Substitutions in a nanobody designed against ribosomal protein uL18

The target is the bacterial large ribosomal subunit protein uL18.

Target sequence: MSKKSKLYLRNKKRKRTKSSLKLGTHPRLVVYRSNIHIYAQVIDDNKSITLVAASSNDKKLSSSISKAKGKIEKSKVVGEAIGSELKSNKISQVIFDRNGYKYHGRIKALADSVRDVGIKL

Starting nanobody, numbered sequentially along the chain shown, as is the target: EVQLVESGGGVVQPGRSLRLSCAASGFTISDYIMHWVRQAPGKGLEWIGNILTFGSTYYNPSLKSLVTISRDDSTNTLYLQMNSLRAEDTAIYYCARTDFSGGIKYYWGKGTLVTVSS

Predicted complex (target, then binder):
Amino acid sequence: MSKKSKLYLRNKKRKRTKSSLKLGTHPRLVVYRSNIHIYAQVIDDNKSITLVAASSNDKKLSSSISKAKGKIEKSKVVGEAIGSELKSNKISQVIFDRNGYKYHGRIKALADSVRDVGIKL
Amino acid sequence: EVQLVESGGGVVQPGRSLRLSCAASGFTISDYIMHWVRQAPGKGLEWIGNILTFGSTYYNPSLKSLVTISRDDSTNTLYLQMNSLRAEDTAIYYCARTDFSGGIKYYWGKGTLVTVSS
Repeated sequence: MSKKSKLYLRNKKRKRTKSSLKLGTHPRLVVYRSNIHIYAQVIDDNKSITLVAASSNDKKLSSSISKAKGKIEKSKVVGEAIGSELKSNKISQVIFDRNGYKYHGRIKALADSVRDVGIKL
Repeated sequence: EVQLVESGGGVVQPGRSLRLSCAASGFTISDYIMHWVRQAPGKGLEWIGNILTFGSTYYNPSLKSLVTISRDDSTNTLYLQMNSLRAEDTAIYYCARTDFSGGIKYYWGKGTLVTVSS
């Protein structure tokens, strides 16, 4: 009951954030986090299609994640990974969606790493 | 002219496997993100997964254990392997190319119908 209510409120907040963005021009980089992991997806909202994804739970990143010293560094690894995939696929700009999280800490670290690879946010 | 032609659809029994093909012409398939998407009767589009220019694949989490996307660069062909087919997998299956010039644009095939019937 309370978990279902929290999920509903998070989904409602995500909808409001999405509706205030300039859709259809560039794909949306959305972030999710748990106590342990951070996830990023790049989505075309008009088609509900995922273009690129990365997470601290990805097997491809397990070596880099195991070497990272804390949650901030793991967020930087995920940001670098998804930024590199975007660049390799000729996606130079995305719209950053903080998914209702405050723009600091792990969320900011991920976004900064995406910028450092050369992606405009 | 960009063209995508899906094939391999048809009527199959539940529990069987099926491989769909998407023959591409007018462009090099490995230069673009390529997708498989399906549309069940009366439903919206459901994204199945993609393959990126360097071969990484991503899947809809609800389907990832049942499907595999691959491509053959020498024949310029995209594939979708589907296993353990169920009645709910009945749909028109499309392949699509994504472009990012001036915004997100898709080039779609005409689709191939898969009917899973007991």

All structures and binding effects described here are computed rather than measured.

The first design carries Y58N in CDR2, and its predicted hold on the target is firmer than that of the starting nanobody. Tyr58 rests against target Ala53 and hydrogen bonds to its backbone, whereas the smaller Asn58 only grazes Val52 and Ala53. Binder His35 gains contact with target Leu51, but the contacts do not clearly explain the improvement. This design becomes the baseline, the best so far, on which further substitutions are made.

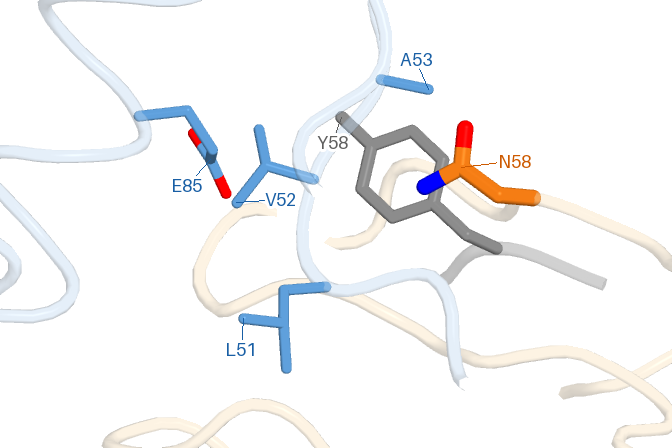
Y58N near target Leu51, Val52, Ala53 and Glu85, with the old side chain gray, the new one orange and target residues blue. The close-ups each come from a single predicted structure, whose polar contacts are dashed; the text follows the consensus of the predictions, so the two can differ.

L52N+T98M appears, in the model, to impair binding severely. In the baseline, Leu52 of CDR2 lightly touches target Leu51, Val52 and Glu85, and Thr98 of CDR3 just reaches Leu51. With a polar amide at one position and a longer side chain at the other, no reliable complex is predicted. Either change could be responsible, and neither is kept.

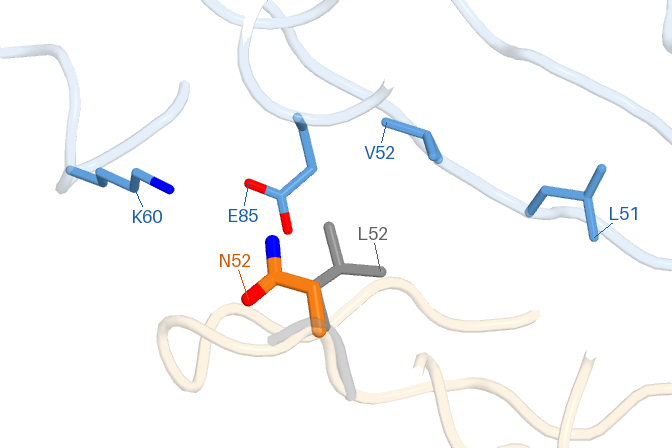
L52N laid onto the baseline pose, beside target Leu51, Val52, Lys60 and Glu85.

Here N50Q+S56E, both in CDR2, is examined. Predicted binding is greatly diminished, and the baseline stands. Asn50 hydrogen bonds to the backbone of target Thr50 and Leu51, and binder Ser56 to target Lys60. Backbone bonds demand precise spacing, which the longer glutamine may upset. Glutamate could in principle pair with the lysine, but the variant has no dependable pose in which to check either idea.

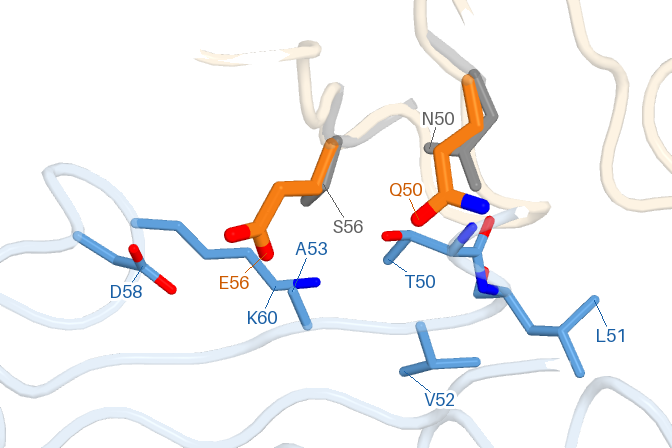
N50Q+S56E laid onto the baseline pose, with target Thr50 to Ala53, Asp58 and Lys60.

The binder with I33V is predicted to underperform the baseline. Ile33, in CDR1, lies against target Leu51 and Asn89. Valine, one carbon shorter, only brushes these residues and Val52, which suggests that the extra reach matters. Isoleucine stays.

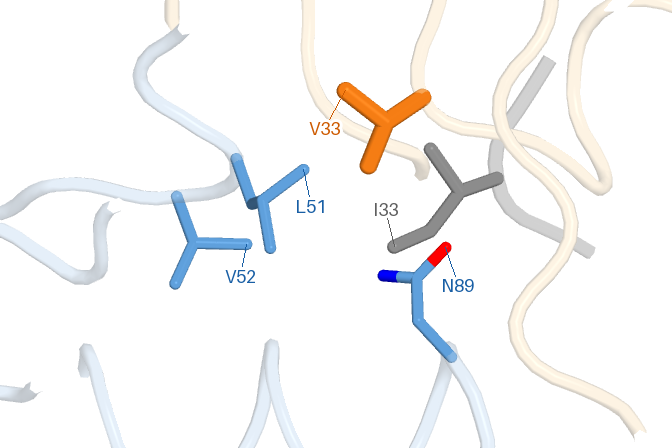
I33V beside target Leu51, Val52 and Asn89.

Modeling suggests that with T98I+F100A, both in CDR3, the binder gains affinity. The more hydrophobic Ile98 packs against target Leu51, which threonine hardly reaches. Ala100 gives up the phenylalanine's contact with Leu51, still meets target Ile91, and forms a backbone-to-backbone hydrogen bond with Asn89. Binder Ile33 and Thr53 also gain contacts with target Glu85, while binder His35 leaves target Ile49. Removing the ring may let the loop settle closer, though this design cannot apportion the credit. Both substitutions enter the baseline.

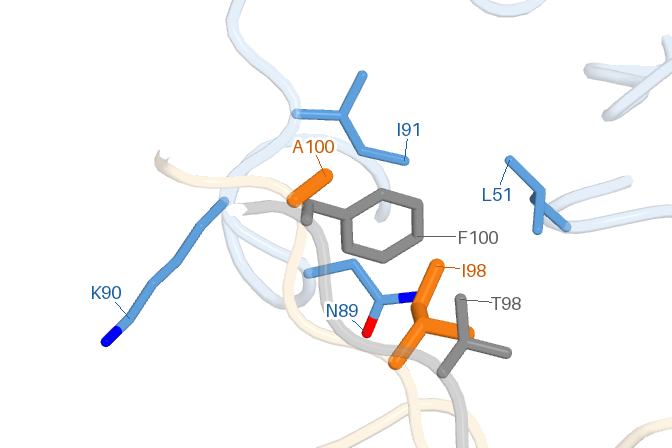
T98I+F100A with target Leu51, Asn89, Lys90 and Ile91.

In the I33L variant, predicted recognition of the target is far poorer than in the baseline. Ile33 now contacts target Val52, Glu85 and Asn89, whereas leucine meets Leu51 and Asn89. The nanobody shifts, and its Thr53 loses its hydrogen bonds and packing with Glu85. Since the two side chains are isomers, shape seems to matter here as well as size, and Ile33 is retained.

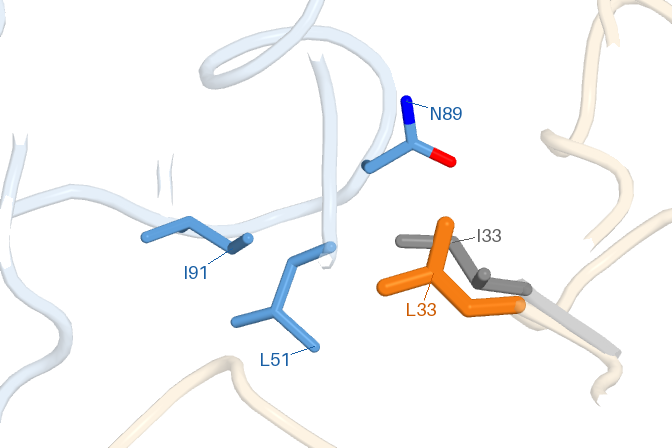
I33L with target Leu51, Asn89 and Ile91, the old binder laid onto the new pose.

Judged against the baseline, the Y106K variant's modeled hold is much looser. Tyr106, in CDR3, hydrogen bonds to target Asp44 and lies against Lys47, Ile49 and Leu51. Lysine might pair with the aspartate, but it lacks the ring's broad surface and would bring positive charge near Lys47. No convincing pose emerges, and tyrosine stays.

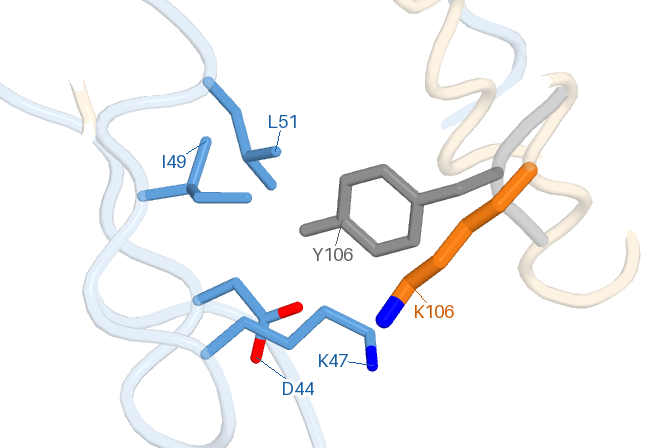
Y106K laid onto the baseline pose, among target Asp44, Lys47, Ile49 and Leu51.

T53R appears to weaken predicted binding sharply. Thr53, in CDR2, sits against target Glu85 and hydrogen bonds to it through both backbone and side chain. Despite arginine's complementary charge, the variant cannot be placed with confidence and is dropped. The site may be too tight for so long a residue.

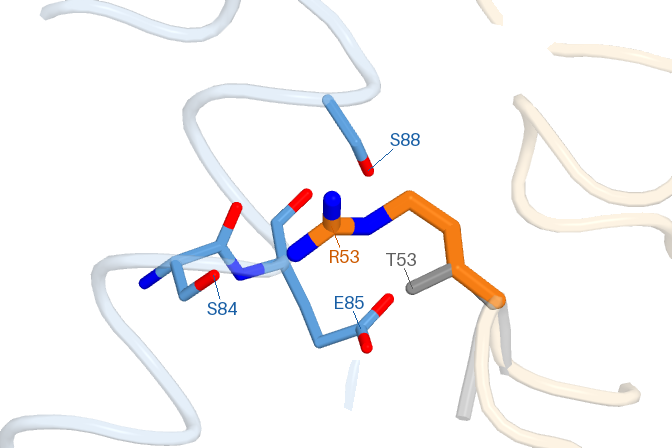
T53R laid onto the baseline pose, near target Ser84, Glu85 and Ser88.

The neighboring substitution F54R is examined next. Predicted binding is greatly enhanced. Phe54 offers only a nonpolar ring to the charged Glu85 on a target helix. Arg54 forms a salt bridge with that glutamate, hydrogen bonds to Ser84 and Ser88, and packs against Ser88, a chemical match that probably underlies the gain. The pose shifts so that binder Thr53 bonds to target Ser88 and Asn89, while binder Ile33 and Val37 lose some packing. Arg54 joins the baseline.

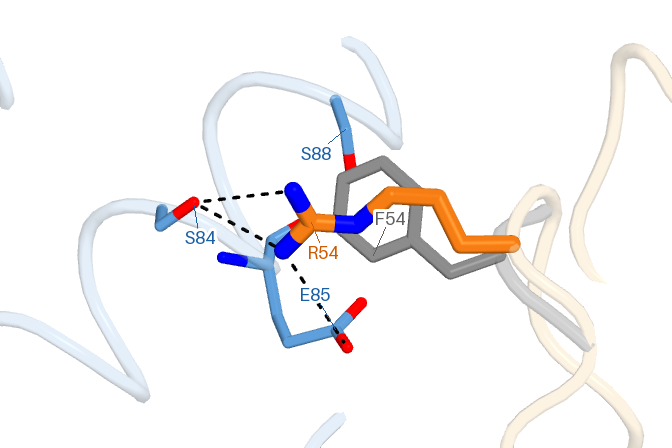
F54R with target Ser84, Glu85 and Ser88, the old binder laid onto the new pose.

The binder with A100F is predicted to fall far short of this baseline. Ala100 contacts target Pro27 and Ile91. The restored phenylalanine keeps both and adds Leu51, but binder Ser101 loses its contact with target Lys90. The bulk seems to cost the surrounding loop more than the added packing repays, so alanine remains.

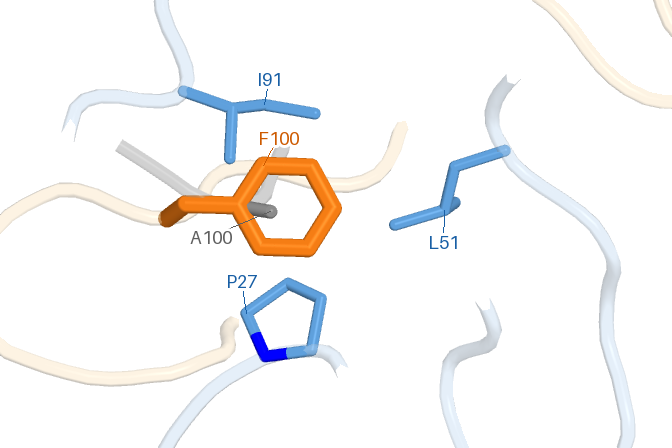
A100F with target Pro27, Leu51 and Ile91.

Modeling suggests that with R54F+A100Y the binder loses much affinity. Phe54 touches target Ser88 but cannot make the arginine's salt bridge or hydrogen bonds. Tyr100 reaches beyond alanine's partners to target Leu51 and Asp44, hydrogen bonding to the latter, yet binder Ser101 again leaves target Lys90. Both substitutions plausibly contribute, and neither is kept.

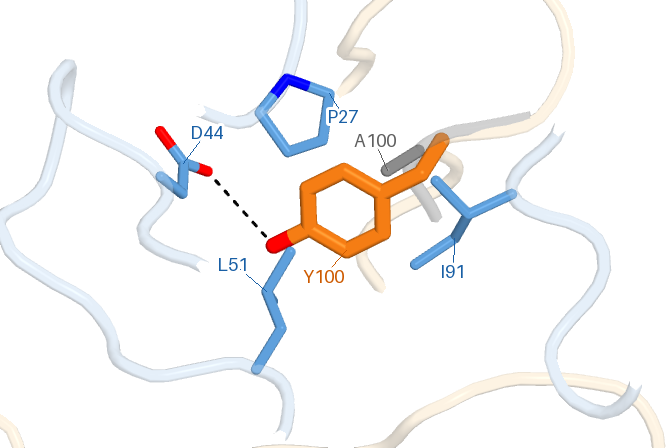
A100Y with target Pro27, Asp44, Leu51 and Ile91.

In the H35M+A100I variant, computed recognition is much poorer than in the baseline. His35, in CDR1, contacts target Ile49 and Leu51, while methionine keeps only Ile49. Ile100 retains target Ile91 but loses Pro27, the pose moves, and binder Ser101 parts from target Lys90. This fits a preference for a small residue at position 100, although the methionine may share the blame. The pair is set aside.

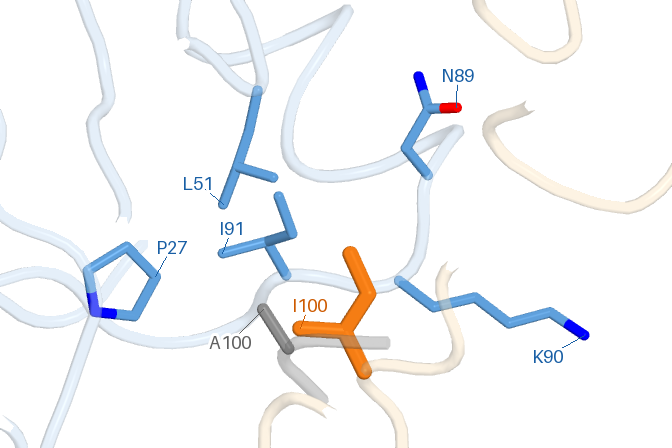
A100I with target Pro27, Leu51, Asn89, Lys90 and Ile91.

Compared with the baseline, the T53Y+Y106Q variant's predicted grip is far looser. Binder Thr53 hydrogen bonds to target Asn89 and the backbone of Ser88, while binder Tyr106 bonds to target Asp44 and leans on Lys47. The variant puts a large ring at the first site, removes one from the second, and yields no trustworthy pose. The effects cannot be separated, and both original residues stay.

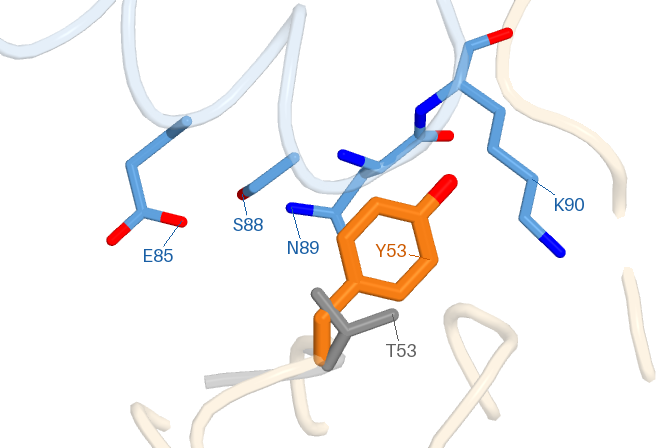
T53Y laid onto the baseline pose, near target Glu85, Ser88, Asn89 and Lys90.

Y32Q+R54N appears to impair modeled binding heavily and is not adopted. Position 32, in CDR1, only skims the target, at Lys90 as tyrosine and at Ser88 and Asn89 as glutamine. Asn54 touches target Lys60 and makes a backbone hydrogen bond to Glu85, but the salt bridge is gone, and in the shifted pose binder Thr53 loses bonds to target Ser88 and Asn89. Loss of the arginine is the likelier cause, though it is not isolated here.

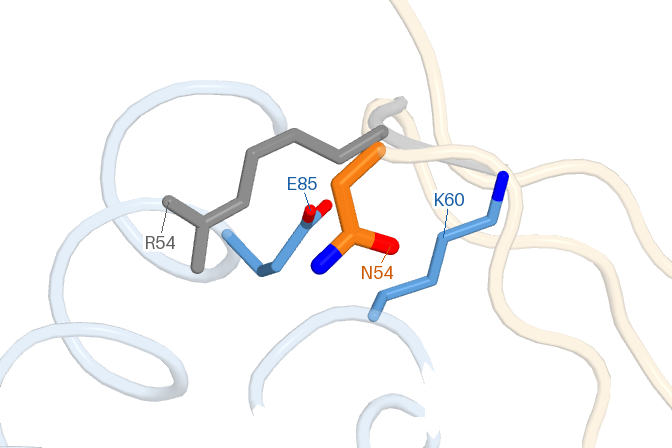
R54N with target Lys60 and Glu85, the old binder laid onto the new pose.

Here L52N+I104H is considered. Predicted binding is strongly diminished, and the baseline is unchanged. Binder Leu52 lies loosely by target Leu51, Val52, Glu85 and Asn89, and Ile104 of CDR3 rests on target Asp44. Both become more polar, and no reliable pose is found. Both designs containing L52N fare badly, which casts suspicion on it, but each carries another change.

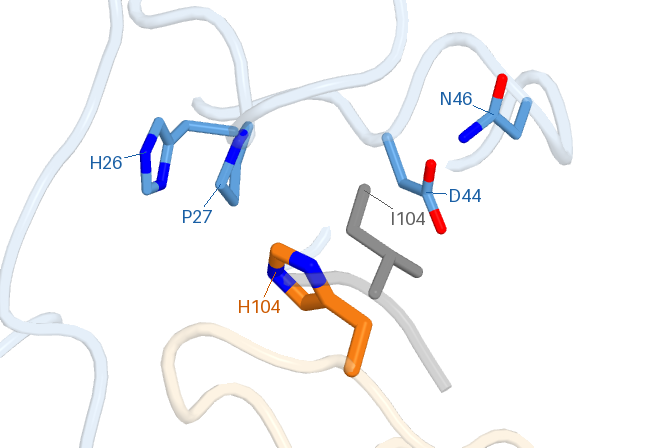
I104H with target His26, Pro27, Asp44 and Asn46.

The binder with R54D is expected to trail the baseline by a wide margin. Asp54 forms a salt bridge with target Lys60, but it abandons the arginine's bonds to the helix and puts negative charge close to Glu85. The pose shifts, and binder Thr53 loses its hydrogen bonds to target Ser88 and Asn89. Repulsion and the lost bonds probably outweigh the new pairing, and Arg54 stays.

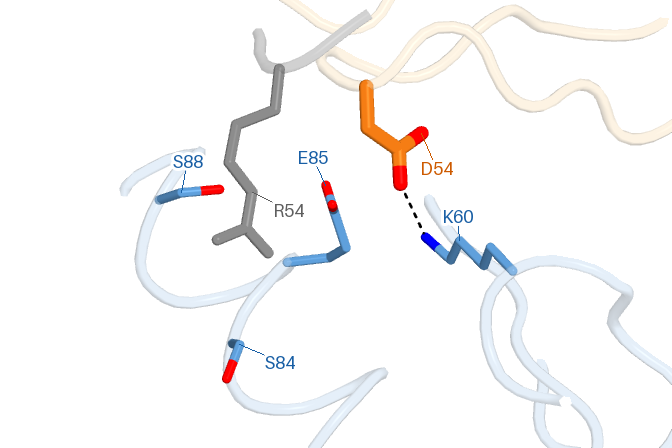
R54D with target Lys60, Ser84, Glu85 and Ser88.

Modeling suggests that with S56A the binder retains about the same affinity. Ser56 hydrogen bonds to target Lys60 and Glu85, which alanine scarcely touches. Those bonds may add little because water can satisfy the same groups. With no clear gain, the baseline keeps serine.

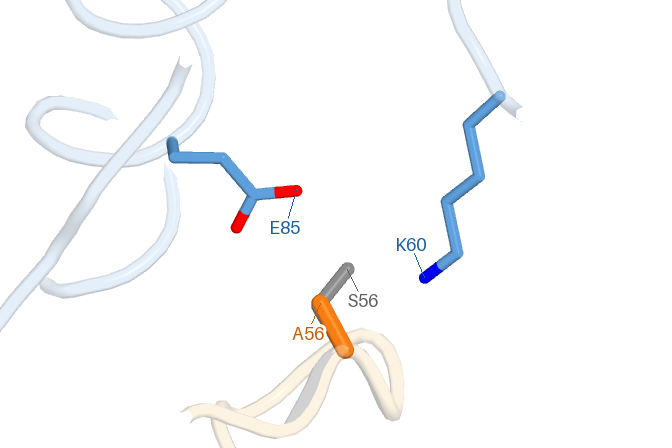
S56A with target Lys60 and Glu85, the old binder laid onto the new pose.

In the N58Y variant, predicted recognition is far poorer than in the baseline. Asn58 makes only glancing contact with target Leu51, Val52 and Ala53, while tyrosine recovers its packing and hydrogen bond at Ala53. The contacts do not explain the loss, but it agrees with the first design, and asparagine is kept.

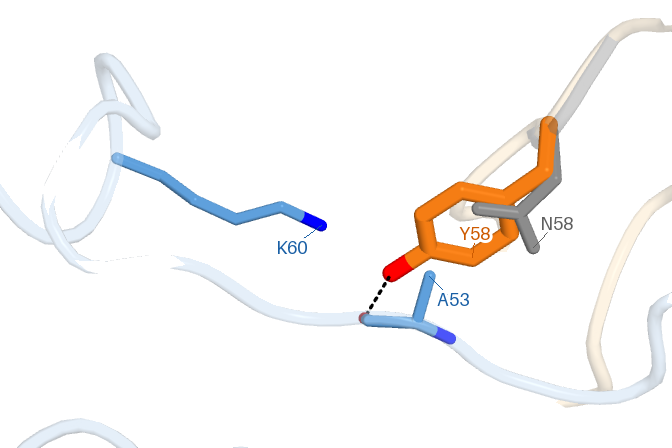
N58Y with target Ala53 and Lys60, the old binder laid onto the new pose.

Judged against the baseline, the S30G+D99L variant's computed hold is much looser. Neither position 30 in CDR1 nor position 99 in CDR3 contacts the target consistently, before or after. Yet binder Thr53, Ala100 and Ser101 lose contacts with target Ser88, Pro27 and Lys90, respectively, while packing increases at target Lys47 and Ile49. An indirect effect on loop shape is plausible, and the pair is discarded.

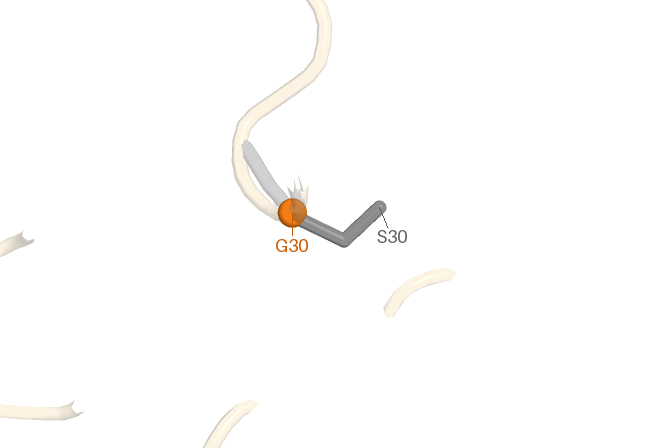
S30G, the old binder laid onto the new pose, with no target residue close enough to draw.

The best design overall carries F54R+Y58N+T98I+F100A. It is predicted to bind far better than the starting nanobody, and its interface is modeled with confidence.

Final sequence: EVQLVESGGGVVQPGRSLRLSCAASGFTISDYIMHWVRQAPGKGLEWIGNILTRGSTNYNPSLKSLVTISRDDSTNTLYLQMNSLRAEDTAIYYCARIDASGGIKYYWGKGTLVTVSS

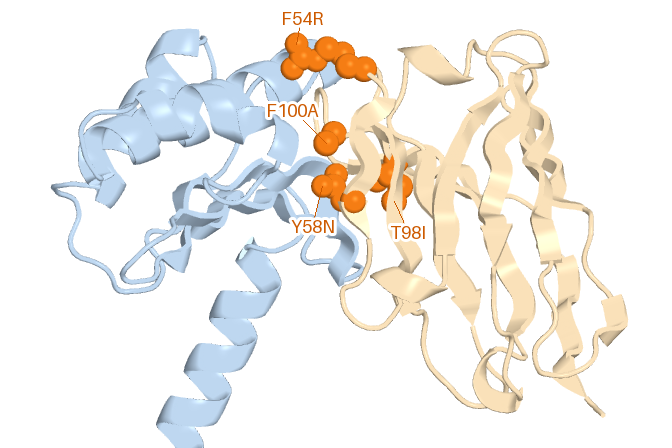
The whole final complex, with the target pale blue, the binder pale orange and side chains that differ from the start as orange spheres.

Against the target helix bearing Ser84, Glu85, Ser88 and Asn89, the predictions favor a long, positive hydrogen-bond donor at binder position 54, a compact threonine at 53, and isoleucine rather than valine or leucine at 33. Along the target strand from Ile49 to Leu51, the favored design uses Asn50 to bond to the backbone, with His35, framework Trp47 and Ile98 supplying packing. Its aromatic Tyr106 covers target Asp44 and Lys47, with binder Ile104 alongside. Several of these residues are never varied alone, so their individual worth is less certain.

The predictions also favor alanine at binder position 100 and asparagine at 58, although larger residues can touch more of the target, and they tolerate serine or alanine at 56. They argue against negative charge or a nonpolar ring at 54, bulk at 53 or 100, and loss of the tyrosine at 106. More tentatively, they discourage a polar residue at 52 and changes at 30 and 99, which may support the loops without steadily touching the target.